# Side-chain changes in a minibinder against a Halomonas DUF1353 protein

A phenylalanine projects from a helix of the target, a DUF1353 domain-containing protein from Halomonas, and meets the three-stranded sheet of a 63-residue minibinder. All structures and outcomes described here are computed predictions, and none comes from an experiment.

Target sequence: MQVEIPHRLLTTRAPSDAPAPWARHATRWMVASTWVVIADGKRFEIPVGFVFDGSSVPRLLWWLWPPGYAPAWEAACFHDWCYAFGYRRVSKRFADDAFRSIMLRQGARPWIARIFHAAVSRFGRGGW

Starting binder: QSEIVKLLKEDYKKYNNVYLEKDDDYGKQYLLILESDDVIKSYVLTYEEYVEAYKVYKELRRQ

This is the structural model for those sequences.
């Protein structure tokens, strides 16, 4: 999959009054400036204020690759959006392929990106 | 009426698809999604904006 990201994802910690009690991760992030992902020629605008925590990704992967593994975090933002909100417009395969492609573009080692892709493909469940 | 309701009323016919979505997994996150051929825009809504937008959306779909 061809992916272009004109600007880095900018985030802040999600406000304490954002919904939290069922979050799968301790930290929730909020998009601080509208973030653009161009995947296979289609432009996606992920909005300022969007809250994500990587819940679309199996939790075991975050335990294996700690939060300092930045390439997975940008990929998780887009993947959370697709799984929770984009599922009527994009396929699960599109979302999962984009996850891997974003990871690779952001400097992930290829074998790590393949593990994340395999895990979300097998165990990830969105609105489909 | 809110800016989001104005946006929806003005731009509904300009887009191929319009979706109002909520995410139960994140508990009360609400999005307006506007799709054209090559672009998908989205906006985060407050609960109040979502309720207003939903009423307007239902009226627009009946037309």

This residue, target Phe85, touches binder Glu21 and Asp23 on the first strand and Gln29, Leu31 and Ile33 on the second. The binder's third strand pairs with the target backbone at Arg43 and Glu45, while binder Glu21 and Glu35 form salt bridges with target Arg88 and Arg89, respectively. Each mutant is made from, and compared with, the best design so far, called the template.

(1) Mutant Asp23→Tyr. Predicted outcome: about the same affinity. On the first strand, aspartate touches target Ala84 and Phe85, whereas tyrosine touches only Phe85, and binder Gln29 loses contact with target Phe50. The ring appears to add nothing useful, and the template stands.

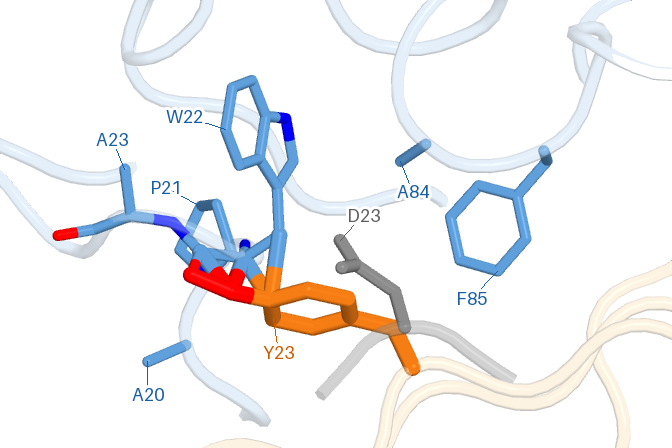
Asp23→Tyr near target Trp22, Ala84 and Phe85, with the old side chain gray, the new one orange and target residues blue. Only one of the repeated predictions is pictured each time, with dashes for its possible hydrogen bonds; only those that persist from model to model count as bonds in the text.

(2) Under Leu31→Glu, the interface is predicted to become weaker. Leucine rests against target Phe85 from the second strand, and the mutant cannot be placed reliably. A carboxylate is probably costly to bury against an aromatic ring. Leucine stays.

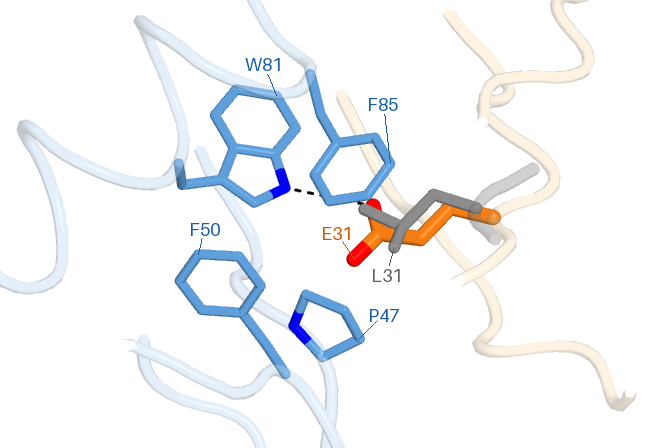
Leu31→Glu with target Pro47, Phe50, Trp81 and Phe85.

(3) Applied to the template, Asp23→Ser/Lys58→Glu is predicted to favor binding. Serine keeps the contact with target Phe85 but not Ala84, and binder Gln29 again leaves target Phe50. Position 58, on the binder's second helix, has no steady target contact before or after. The contacts do not explain the gain, and neither change can be credited alone. Both are carried forward.

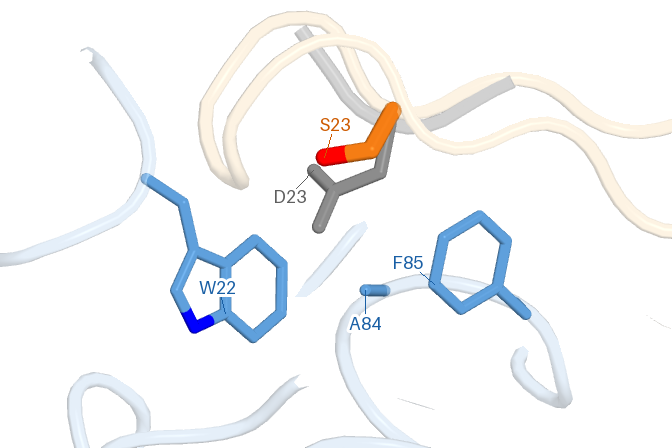
Asp23→Ser beside target Trp22, Ala84 and Phe85.

(4) Mutant Glu21→Arg/Gln29→Tyr. Predicted outcome: a large loss of affinity. Binder Glu21 forms a salt bridge with target Arg88 and a hydrogen bond with Tyr87, while binder Gln29 bonds to the backbone of target Val51. No dependable binding mode emerges for the mutant. Repulsion between arginines, the bulk of tyrosine, or both could be responsible, and the pair is dropped.

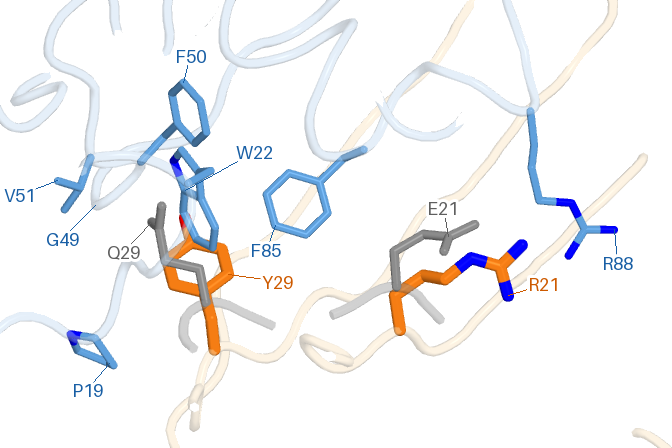
Glu21→Arg/Gln29→Tyr with target Phe50, Val51, Phe85 and Arg88.

(5) Under Ile40→Leu/Ser42→Ile, the modelled interface becomes much weaker. Both positions lie on the third strand and touch target Trp81. Binder Ile40 also meets target Lys42, Phe44 and Arg89, and binder Ser42 hydrogen-bonds to target Trp81 and the Glu45 backbone. The mutant's placement is uncertain. Either change might disturb the strand pairing, and neither is kept.

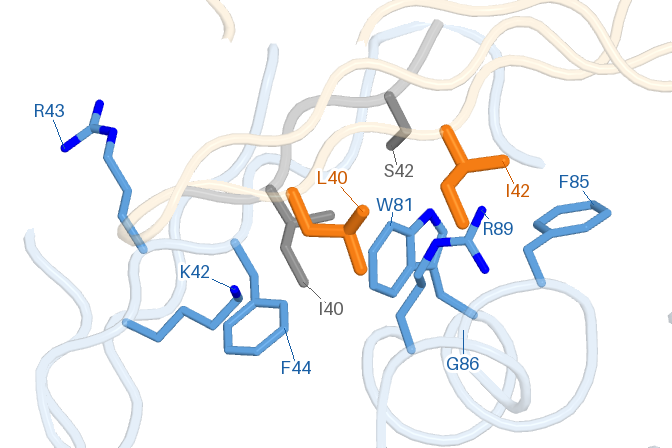
Ile40→Leu/Ser42→Ile near target Lys42, Phe44, Trp81 and Arg89.

(6) Applied to the template, Leu31→Phe is expected to disfavor binding. Although two aromatic rings can pack well, leucine's contact with target Phe85 gives way to a poorly defined complex. Hydrophobicity alone seems insufficient here, perhaps because the ring is too large or rigid. The template is unchanged.

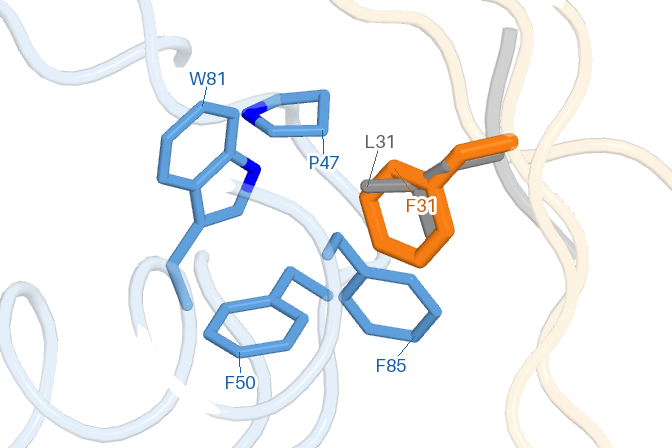
Leu31→Phe among target Pro47, Phe50, Trp81 and Phe85.

(7) Mutant Ile40→Val. Predicted outcome: essentially no change in affinity. Valine preserves the backbone bonds to target Arg43 and Glu45 and the packing against Phe44 and Trp81, but no longer reaches Lys42 or Arg89. Target Arg89 switches its salt bridge from binder Glu35 to Glu21. A smaller β-branched residue apparently suffices, though the template retains isoleucine.

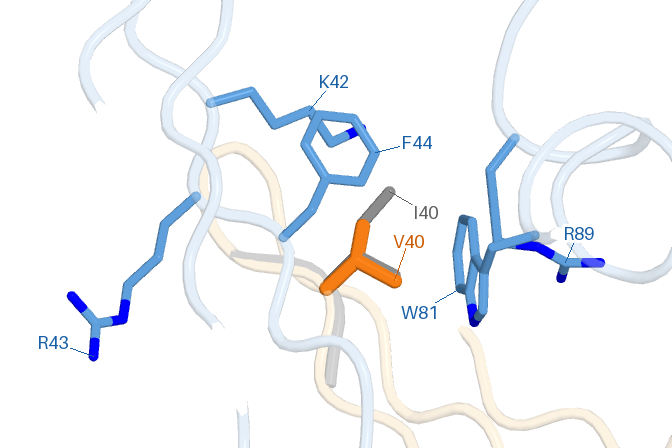
Ile40→Val with target Lys42, Arg43, Phe44, Trp81 and Arg89.

(8) Under Glu35→Asn, the interface is predicted to become stronger. This second-strand glutamate forms salt bridges with target Lys42 and Arg89. Asparagine instead hydrogen-bonds to that lysine while still touching the arginine, and the backbone of binder Ser36 gains a bond to the same lysine. The shorter, neutral amide may let the adjoining loop fit better, outweighing the lost charge pairs. The change enters the template.

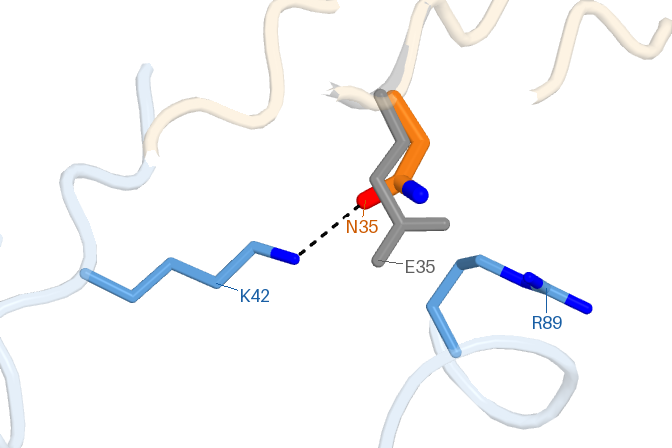
Glu35→Asn beside target Lys42 and Arg89.

(9) Applied to the template, Tyr26→Asn favors predicted binding. In the loop between the first two strands, tyrosine lies against target Ser55, Asp80 and Ala84. Asparagine instead meets target Arg28, Val51, Phe52 and Asp53, and its backbone hydrogen-bonds to Arg28. Binder Asn17 also gains contact with target Arg89. The smaller residue plausibly lets the loop settle on a more suitable patch, and it is adopted.

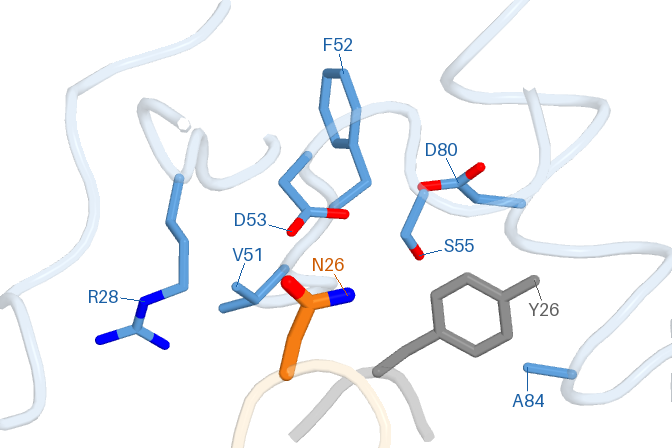
Tyr26→Asn with target Arg28, Val51, Phe52, Asp53, Ser55, Asp80 and Ala84.

(10) Mutant Ser42→Ile. Predicted outcome: a large loss of affinity. Serine sits against target Pro47 and hydrogen-bonds to Trp81 and the Glu45 backbone. With isoleucine, the binder finds no convincing position, probably because a bulky hydrocarbon replaces a hydroxyl in a tight space. This change alone could account for the loss in mutant 5. Serine stays.

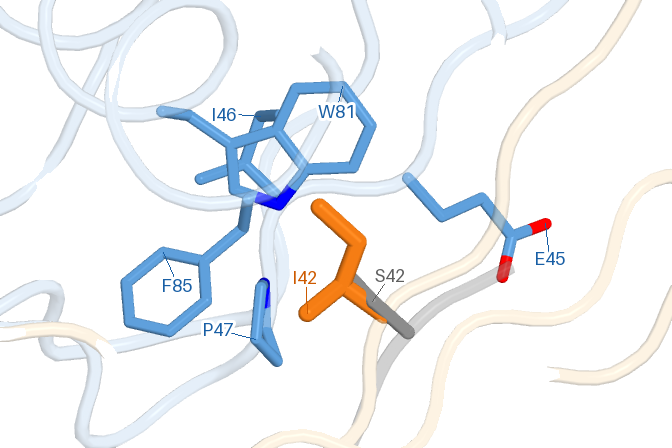
Ser42→Ile, laid onto the template's pose, with target Glu45, Pro47 and Trp81.

(11) Under Leu31→Tyr, the computed interface becomes much weaker. Leucine's packing against target Phe85 has no reliable counterpart in the mutant. Tyrosine may combine the drawbacks of the earlier replacements, bringing both bulk and a polar group to a snug, nonpolar site. It is not retained.

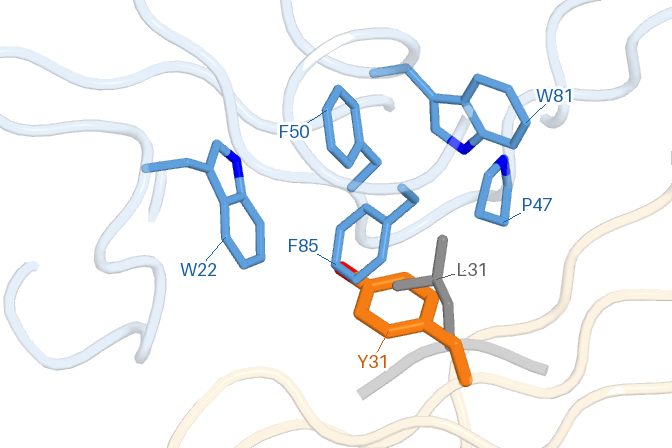
Leu31→Tyr near target Trp22, Pro47, Phe50, Trp81 and Phe85.

(12) Applied to the template, Asn26→Glu/Ser36→Tyr is predicted to disfavor binding strongly. Binder Glu26 leaves the patch around target Arg28 and only grazes Ala20 and Arg24. Binder Tyr36 makes no lasting contact, and target Lys42 loses its hydrogen bonds to binder positions 35 and 36. Both loops give up contacts, so the loss cannot be assigned to either change. Both are discarded.

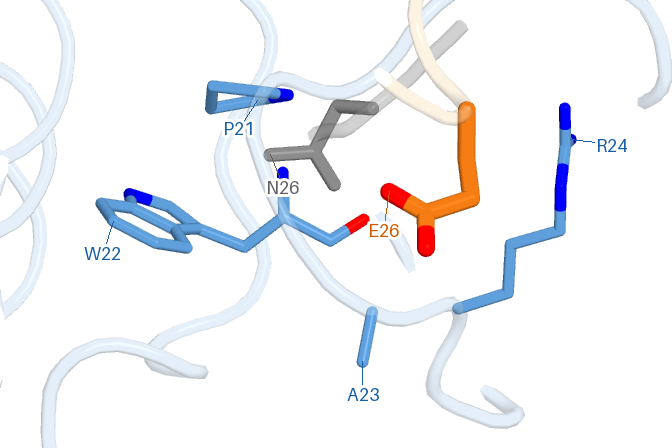
Asn26→Glu, with the template laid onto the mutant's pose, near target Pro21, Trp22, Ala23 and Arg24.

(13) Mutant Leu7→Ile. Predicted outcome: a gain of affinity. This position is on the binder's first helix, where neither residue steadily touches the target, so the contacts offer no explanation. Altered packing within the binder is one possibility. The mutant becomes the template.

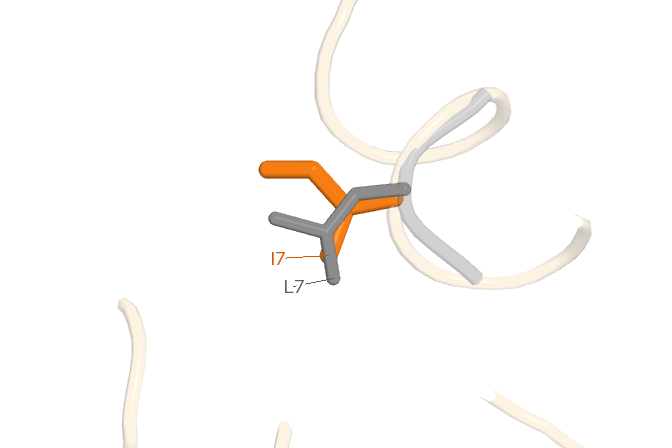
Leu7→Ile, with no target residue close enough to draw.

(14) Under Tyr19→Leu, the interface is expected to become weaker. Both side chains reach target Arg88 and Arg89 from the first strand. However, neighboring binder Glu21 loses its hydrogen bond and packing with target Tyr87, while binder Asn26 gains a bond to target Asp53. The flat ring may help hold the arginine-bearing loop in place for Glu21. Tyrosine is kept.

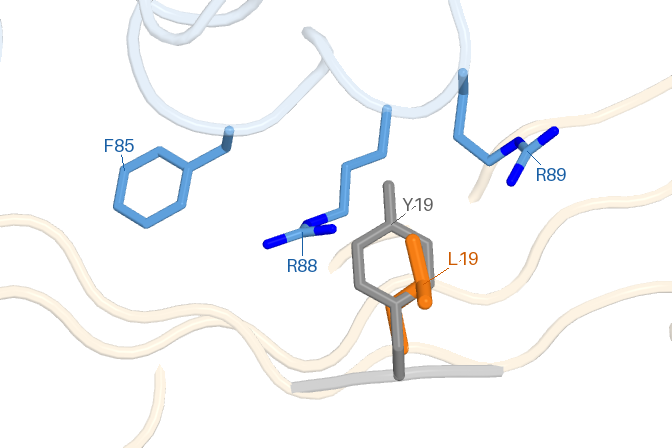
Tyr19→Leu beside target Phe85, Arg88 and Arg89.

(15) Applied to the template, Ser42→Gly strongly disfavors modelled binding. Glycine only brushes target Glu45, Pro47 and Trp81 and lacks serine's hydrogen bonds. Binder Asn17 and Glu21 also lose contact with target Arg89 and Tyr87, respectively. Since both removing and enlarging the side chain are costly, the hydroxyl itself probably matters, although glycine may also loosen the strand. The template stands.

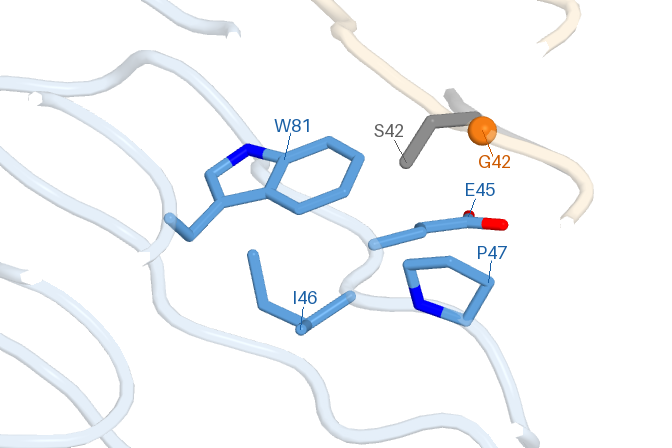
Ser42→Gly with target Glu45, Ile46, Pro47 and Trp81.

(16) Mutant Val39→Ile. Predicted outcome: no appreciable change in affinity. Either residue leans on target Arg43 from the third strand, and the extra carbon finds no new partner. Valine remains.

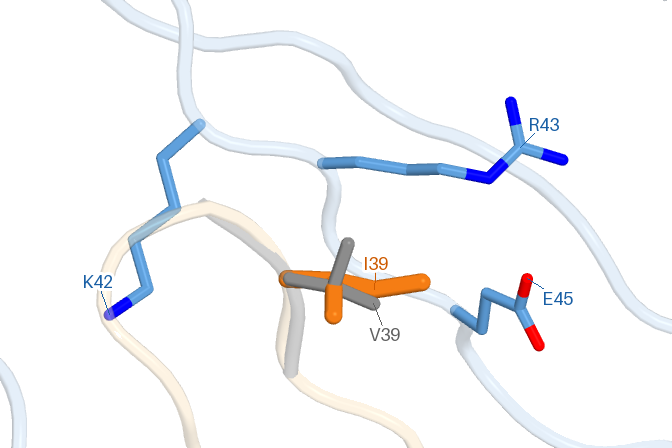
Val39→Ile near target Lys42, Arg43 and Glu45.

The best design overall is mutant 13, which carries Leu7→Ile/Asp23→Ser/Tyr26→Asn/Glu35→Asn/Lys58→Glu. Its predicted binding is far better than that of the starting binder, and its interface is modelled with confidence.

Final binder: QSEIVKILKEDYKKYNNVYLEKSDDNGKQYLLILNSDDVIKSYVLTYEEYVEAYKVYEELRRQ

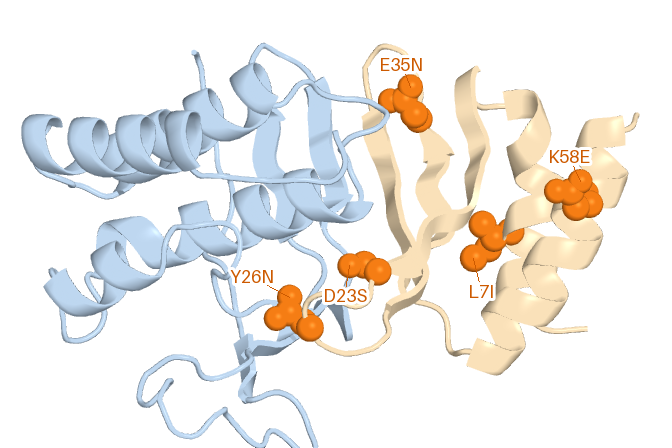
The final complex, with the target pale blue, the binder pale orange and side chains that differ from the start as orange spheres.

The predictions favor a binder that pairs a strand with target Arg43 and Glu45 and covers target Trp81 and Phe85 with closely fitting side chains. On that strand, binder position 42 calls for serine's small hydroxyl group, while positions 39 and 40 accept valine or isoleucine. Against target Phe85, leucine is preferred at binder position 31. Binder Tyr19 and Glu21 appear to suit the target's Tyr87–Arg89 loop, although the glutamate is never changed alone. Asparagine is favored at binder positions 26 and 35, where it accompanies hydrogen bonds to target Arg28 and Lys42. Binder Ile7 and the Ser23/Glu58 pair are also favored, for reasons the contacts leave open. In the binder, the predictions argue against glutamate or aromatic rings at 31, isoleucine or glycine at 42, leucine at 19, and the pairs Glu21→Arg/Gln29→Tyr and Asn26→Glu/Ser36→Tyr.